# Antibody Fv variants against the GCN2 RWD domain

The target was the RWD domain of the eIF-2-alpha kinase GCN2 from Arabidopsis thaliana.

Target sequence: EEITALSAIFQEDCKVVSDSRSPPQIAIKLRPYSKDMGYEDTDISAMLIVRCLPGYPYKCPKLQITPEQGLTTADAEKLLSLLEDQANSNAREGRVMIFNLVEAAQEFLSEI

Starting Fv, numbered sequentially along each chain: VH: QVQLVQSGAEVKKPGASVKVSCKASGYDFTDSFINWVRQAPRQGLEWMGMINLIFRSIRYAQKFKDRVTMTRDTSTSTVYMELSSLRSEDTAVYYCARAVITDSNYLVIDYWGQGTLVTVSS VL: DIVMTQTPLSLSVTPGQPASISCRSSESLVASDGYNLLYWYLHKPGQPPQLLIYLASNRFSGVPDRFSGSGSGTDFTLKISRVEAEDVGVYYCMQNSQYPYTFGGGTKVEIK

All structures and effects on binding described here are a prediction model's plausible guesses, and none was measured.

## CDR-H3 and the target's strands

Heavy-chain Asp103Glu/Asn105Leu was predicted to bind about as tightly as the starting design. Position 103 kept its backbone hydrogen bond to target Arg51. Asn105 had hydrogen-bonded to target Gln25 and the Lys62 backbone, whereas leucine packed broadly against target Gln25, Ile49, Arg51 and Lys62 through Gln64. Added packing may have offset the lost polar contacts. The starting design remained the current lead.

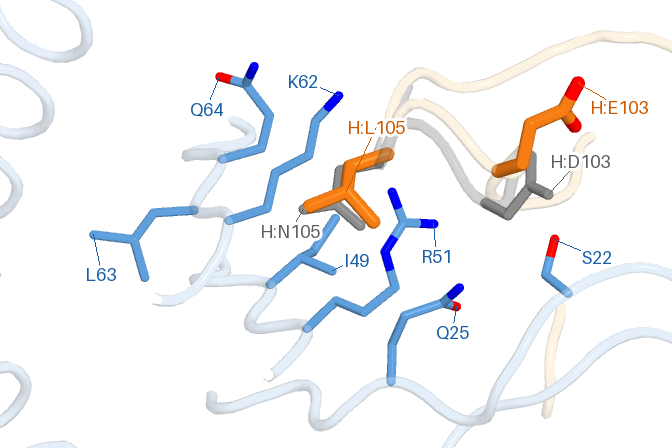
Heavy-chain Asp103Glu/Asn105Leu with target Gln25, Ile49, Arg51 and Gln64; old side chains are gray, new ones orange and target residues blue. Here and below, any dashes link polar atoms that lie close in one sampled model; some don't hold up in repeat predictions, and the text doesn't count them.

For heavy-chain Ile101Thr/Asp103Ser, the predicted effect was strongly negative. Ile101 had rested against target Ile49, and a smaller, more polar threonine may have served that hydrophobic spot poorly. The mutant could not be placed reliably, however, and neither change could be blamed separately.

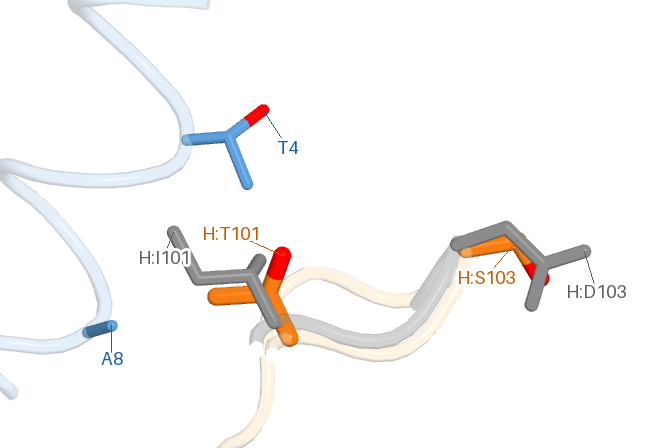
Heavy-chain Ile101Thr/Asp103Ser near target Thr4 and Ala8, with the earlier binder superimposed on the new pose.

## CDR-H1 and CDR-L1

Heavy-chain Asp31Arg with light-chain Ser32Arg gave a better predicted binder. Heavy-chain position 31 exchanged a salt bridge to target Lys15 for a hydrogen bond to the target's Val16 backbone and contact with Val17. Light-chain Ser32 had only grazed target Leu80 and Glu84; arginine lay against Glu77 and Leu80 and formed a salt bridge with Glu84. A long, positive side chain plausibly suited this acidic stretch, though the two changes shared the credit. Both entered the current lead.

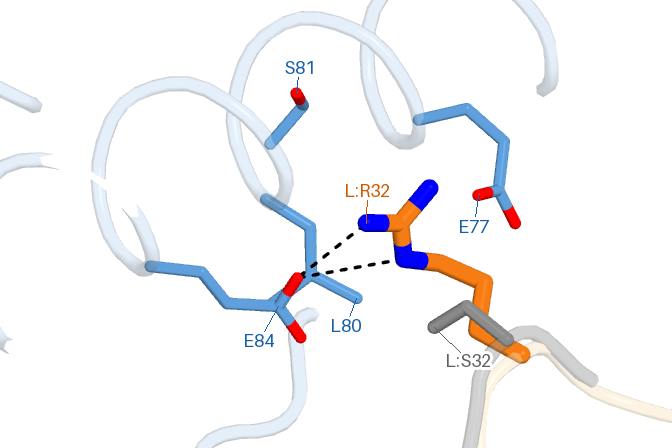
Light-chain Ser32Arg beside target Glu77, Leu80, Ser81 and Glu84.

## The patch around target Ile49

Heavy-chain Ile101Phe/Asn105Arg was predicted to bind far more weakly. Both original residues had touched target Ile49, and Ile101 also met target Met47. Enlarging both may have crowded this patch, but there was no dependable structure to show it.

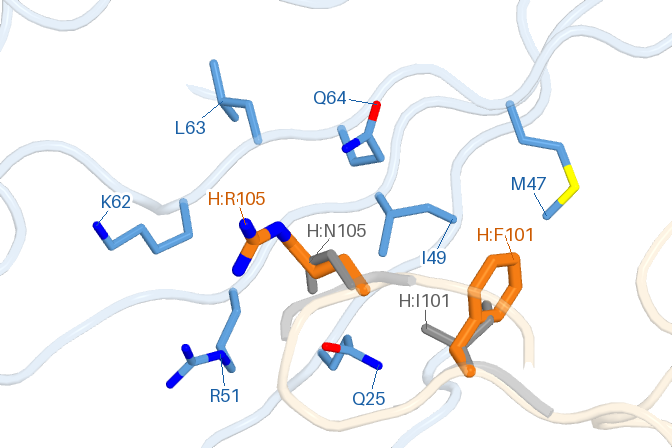
Heavy-chain Ile101Phe/Asn105Arg with target Met47, Ile49, Arg51 and Lys62.

Combining heavy-chain Asn105Leu with the light-chain reversion Arg32Ser had a negative predicted effect. Leucine again traded hydrogen bonds for wider packing, while serine lost the contact with target Glu77 and the salt bridge to Glu84. Since leucine had been tolerated in the first mutant, removing the arginine seemed the likelier cause. The current lead was kept.

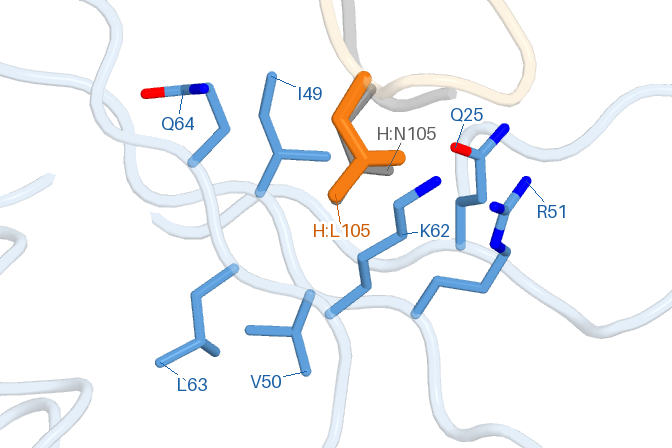
Heavy-chain Asn105Leu among target Gln25, Ile49, Arg51 and Lys62 through Gln64.

## CDR-H2 and neighboring loops

Heavy-chain Ser57Asn plus light-chain Asp33Trp left predicted binding essentially unchanged. Asparagine preserved the hydrogen bond to target Glu68 and added packing there, and tryptophan settled against target Lys62, which aspartate had scarcely reached. Meanwhile heavy-chain Tyr106 lost its hydrogen bond to target Gln64, perhaps canceling those gains. Neither change was retained.

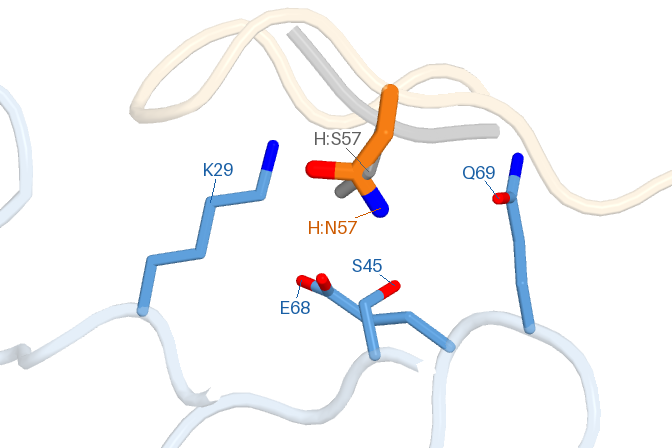
Heavy-chain Ser57Asn near target Lys29, Ser45, Glu68 and Gln69.

The heavy-chain Phe55Trp/Tyr106Thr mutant was a much poorer predicted binder. Phe55 had nestled among target Asp13, Lys15, Ala27, Ile28, Lys29 and Met47, while Tyr106 had both packed against and hydrogen-bonded to target Gln64. No trustworthy arrangement emerged for the mutant. Tryptophan may have been too bulky for its site, threonine too short, or both.

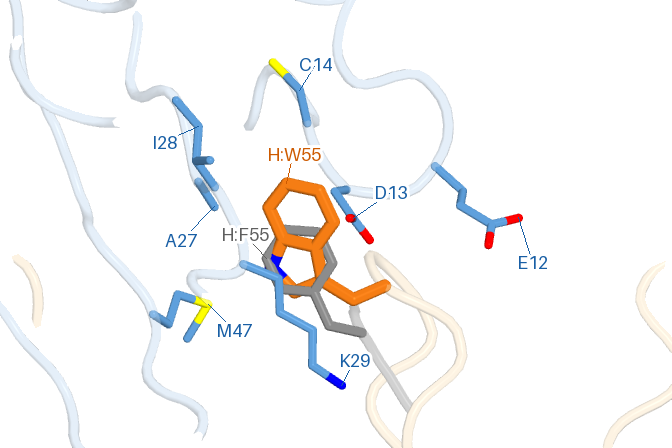
Heavy-chain Phe55Trp with target Asp13, Ala27, Ile28, Lys29 and Met47.

On its own, heavy-chain Asn52Tyr had a large negative predicted effect. Asn52 had been hydrogen-bonded to target Glu68, as had heavy-chain Ser57. The mutant's binding mode was uncertain, but an aromatic ring probably could not fit where the compact amide had made that bond.

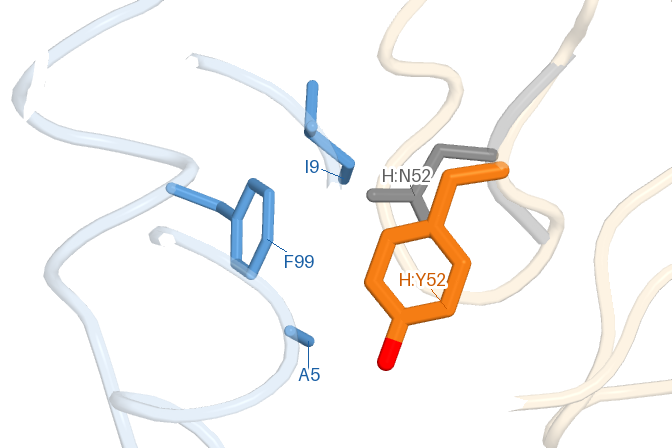
Heavy-chain Asn52Tyr near target Ala5, Ile9 and Phe99, with the earlier binder overlaid on the new pose.

Heavy-chain Ser57Thr/Asp103Glu was predicted to bind more weakly. Both conservative changes kept their hydrogen bonds, to target Glu68 and Arg51 respectively, and glutamate added packing against Arg51. Light-chain Tyr99 no longer packed against target Pro67, but the contacts at the changed positions did not explain the decline.

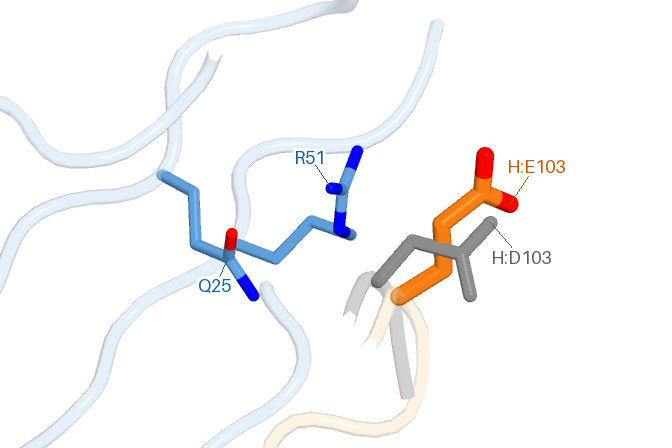
Heavy-chain Asp103Glu beside target Gln25 and Arg51.

## CDR-H3 and CDR-H1 across the strands

A poorer predicted binder resulted from heavy-chain Arg31Asp/Asn105Gly. Aspartate recovered its salt bridge with target Lys15 at the expense of the Val16 and Val17 contacts. Glycine made only a backbone hydrogen bond to target Gln25, giving up the packing against Ile49 and Gln64. Heavy-chain Ile101 also lost target Ile49, suggesting that removing the side chain at 105 loosened the patch, although the reversion may have contributed.

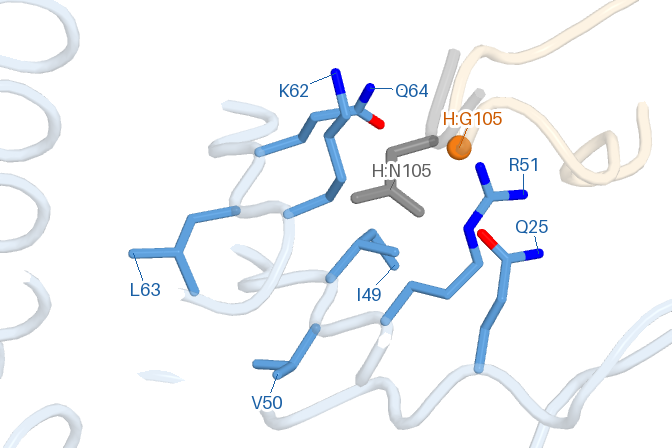
Heavy-chain Asn105Gly with target Gln25, Ile49, Lys62 and Gln64.

The predicted effect of heavy-chain Ile101Tyr/Asn105Gln was negative. Tyrosine kept target Met47 and Ile49, reached Val17 and hydrogen-bonded to Thr66, while glutamine bonded to the target backbone at Ile49 and Lys62. Elsewhere, packing was lost between heavy-chain Phe33 and target Met47, and between light-chain Tyr99 and target Pro67. The larger residues may have gained their contacts by displacing other parts of the Fv.

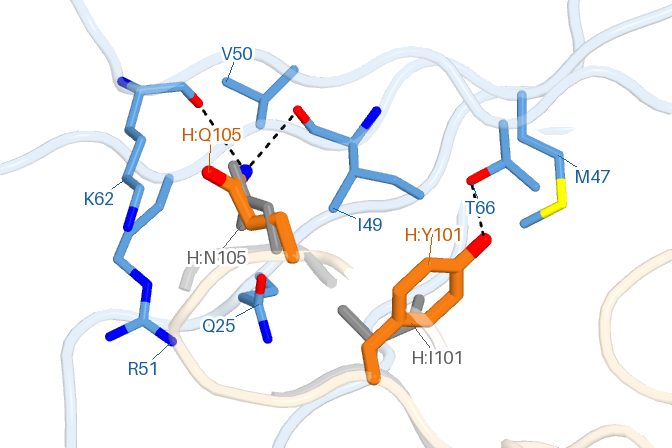
Heavy-chain Ile101Tyr/Asn105Gln with target Met47, Ile49, Lys62 and Thr66.

## The light chain and the target helix

Light-chain Ala31Met/Ser97Tyr was predicted to bind more tightly. Neither original residue had made steady contact with the target. Tyrosine now reached Thr73 on the target helix, methionine brushed target Gln64, and heavy-chain Arg31 gained a hydrogen bond to the backbone of target Ser18. Longer side chains apparently helped by reaching unused surface, though their separate contributions were unknown. This mutant became the current lead.

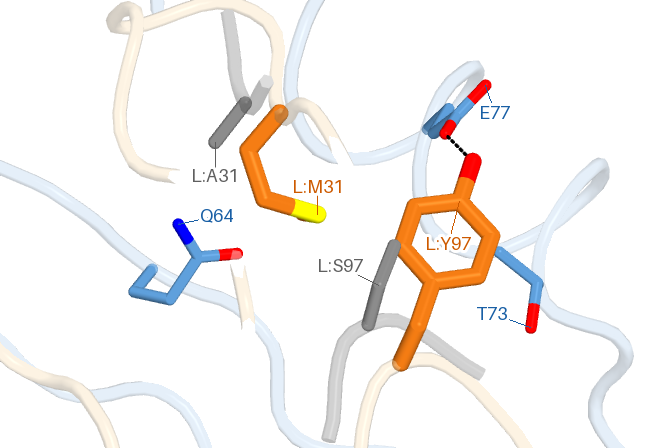
Light-chain Ala31Met/Ser97Tyr with target Gln64, Thr73 and Glu77.

## Around target Arg51 and Gln64

With heavy-chain Ile54Trp/Asn105Asp, predicted binding was far weaker. Ile54 had lain against target Lys15, and Asn105 had hydrogen-bonded to the backbone of target Lys62. Aspartate lacks the amide's hydrogen-bond donor and is costly to bury, while tryptophan needs much more room than isoleucine. Either could have mattered, but the complex was too uncertain to tell.

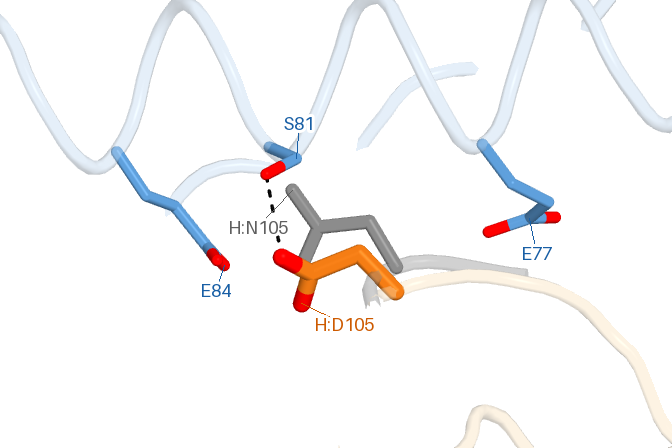
Heavy-chain Asn105Asp near target Glu77, Ser81 and Glu84, with the earlier binder superimposed on the new pose.

Heavy-chain Asp103Glu alone had a neutral predicted effect. The hydrogen bond to target Arg51 survived, presumably because it came from the binder's backbone and depended little on side-chain length. The current lead kept aspartate. In hindsight, this cast suspicion on Ser57Thr in the earlier heavy-chain Ser57Thr/Asp103Glu mutant, although the background differed.

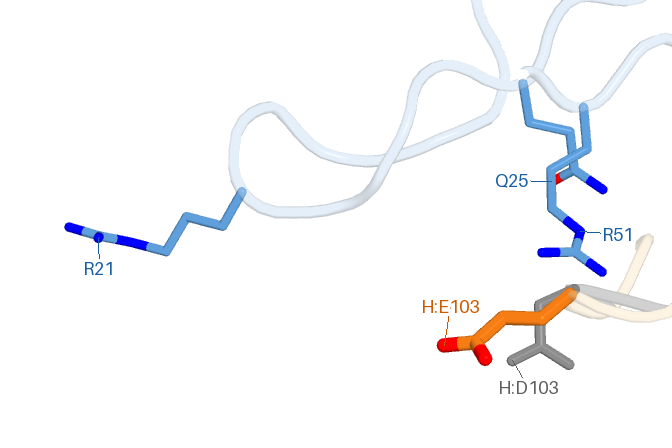
Heavy-chain Asp103Glu with target Arg21, Gln25 and Arg51.

Heavy-chain Phe33Leu/Asn105Ala made a poorer predicted binder. Phe33 had packed against target Met47, but leucine found no lasting contact. Alanine still touched target Ile49 and Gln64 but lacked the hydrogen bonds to Gln25 and Lys62. Both changes removed interactions without local replacement, so either could have accounted for the loss.

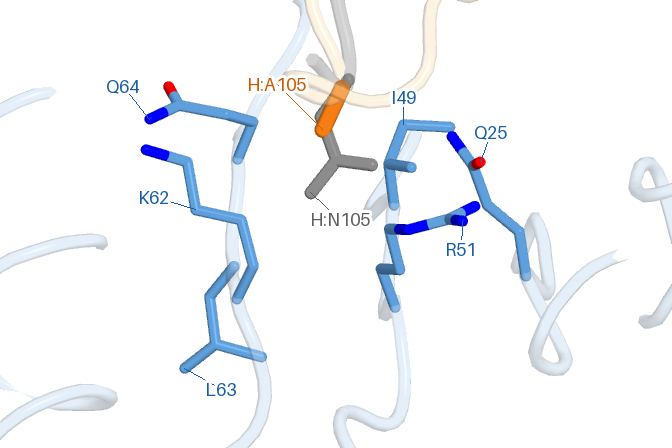
Heavy-chain Asn105Ala among target Gln25, Ile49, Lys62 and Gln64.

Predicted binding stayed about level with heavy-chain Tyr106Gln and light-chain Asp33Leu. Glutamine kept the packing against target Gln64 without the hydrogen bond, and leucine only skimmed target Leu63 and Glu84. The tyrosine's bond thus appeared dispensable, although a new one from light-chain Tyr35 to target Lys62 may have compensated. The pair was not carried forward.

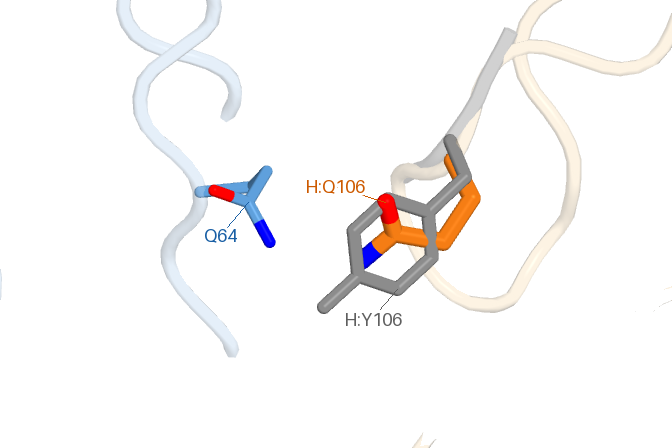
Heavy-chain Tyr106Gln beside target Gln64.

As a single change, heavy-chain Asn105Leu had a positive predicted effect. Leucine gave up the hydrogen bonds to target Gln25 and Lys62, kept Ile49 and Gln64, and extended its packing to Arg51, Lys62 and Leu63. Arginine and lysine have long hydrocarbon stems, so this patch probably offered more nonpolar surface than its charges suggested. The gain came despite light-chain Arg32 losing its salt bridge to target Glu84. In the earlier mutants carrying this leucine, the accompanying changes or the different background may have hidden its benefit. The change was kept.

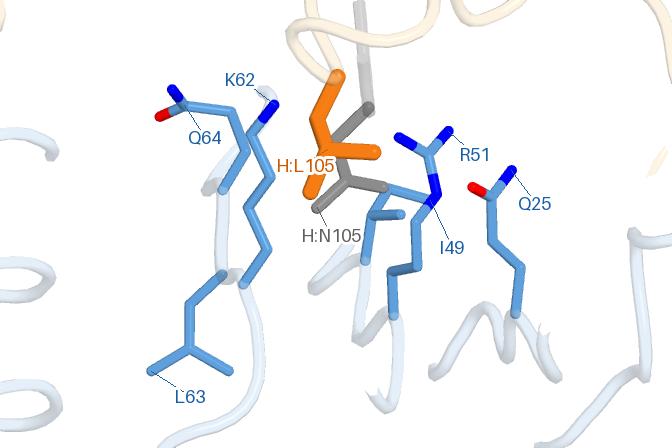
Heavy-chain Asn105Leu with target Ile49, Arg51, Lys62, Leu63 and Gln64.

## The whole interface

That last mutant was the best design overall, carrying heavy-chain Asp31Arg/Asn105Leu and light-chain Ala31Met/Ser32Arg/Ser97Tyr. It was a far better predicted binder than the starting Fv, and its interface was modelled with confidence.

Final Fv: VH: QVQLVQSGAEVKKPGASVKVSCKASGYDFTRSFINWVRQAPRQGLEWMGMINLIFRSIRYAQKFKDRVTMTRDTSTSTVYMELSSLRSEDTAVYYCARAVITDSLYLVIDYWGQGTLVTVSS VL: DIVMTQTPLSLSVTPGQPASISCRSSESLVMRDGYNLLYWYLHKPGQPPQLLIYLASNRFSGVPDRFSGSGSGTDFTLKISRVEAEDVGVYYCMQNYQYPYTFGGGTKVEIK

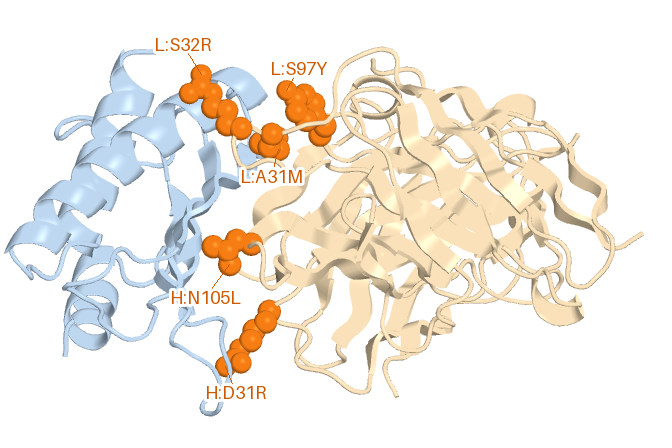
The final complex, with the target in pale blue, the binder in pale orange and side chains that differ from the start as orange spheres.

On the target's strands, the predictions favored closely fitted hydrophobic side chains: heavy-chain Phe33 and Phe55 around target Met47, and heavy-chain Ile101 and Leu105 around target Ile49. At target Glu68 they favored small polar partners, heavy-chain Asn52 and Ser57. Heavy-chain position 103 bonded through its backbone and accepted either aspartate or glutamate, while heavy-chain Tyr106 and light-chain Tyr99 covered target Gln64 and Pro67.

At the edges, the predictions favored longer side chains, introduced in pairs: heavy-chain Arg31 by target Val17 and Ser18, and light-chain Met31, Arg32 and Tyr97 along the target helix at Thr73 and Glu77.

The clearest single change to avoid was heavy-chain Asn52Tyr. Predicted binding also fell in paired changes that enlarged heavy-chain positions 54, 55 or 101, shrank heavy-chain 33 or 101, or put a charged residue, a very small one or glutamine at heavy-chain 105. Overall, extra bulk was favored where it reached free target surface and disfavored where the heavy chain already fitted closely.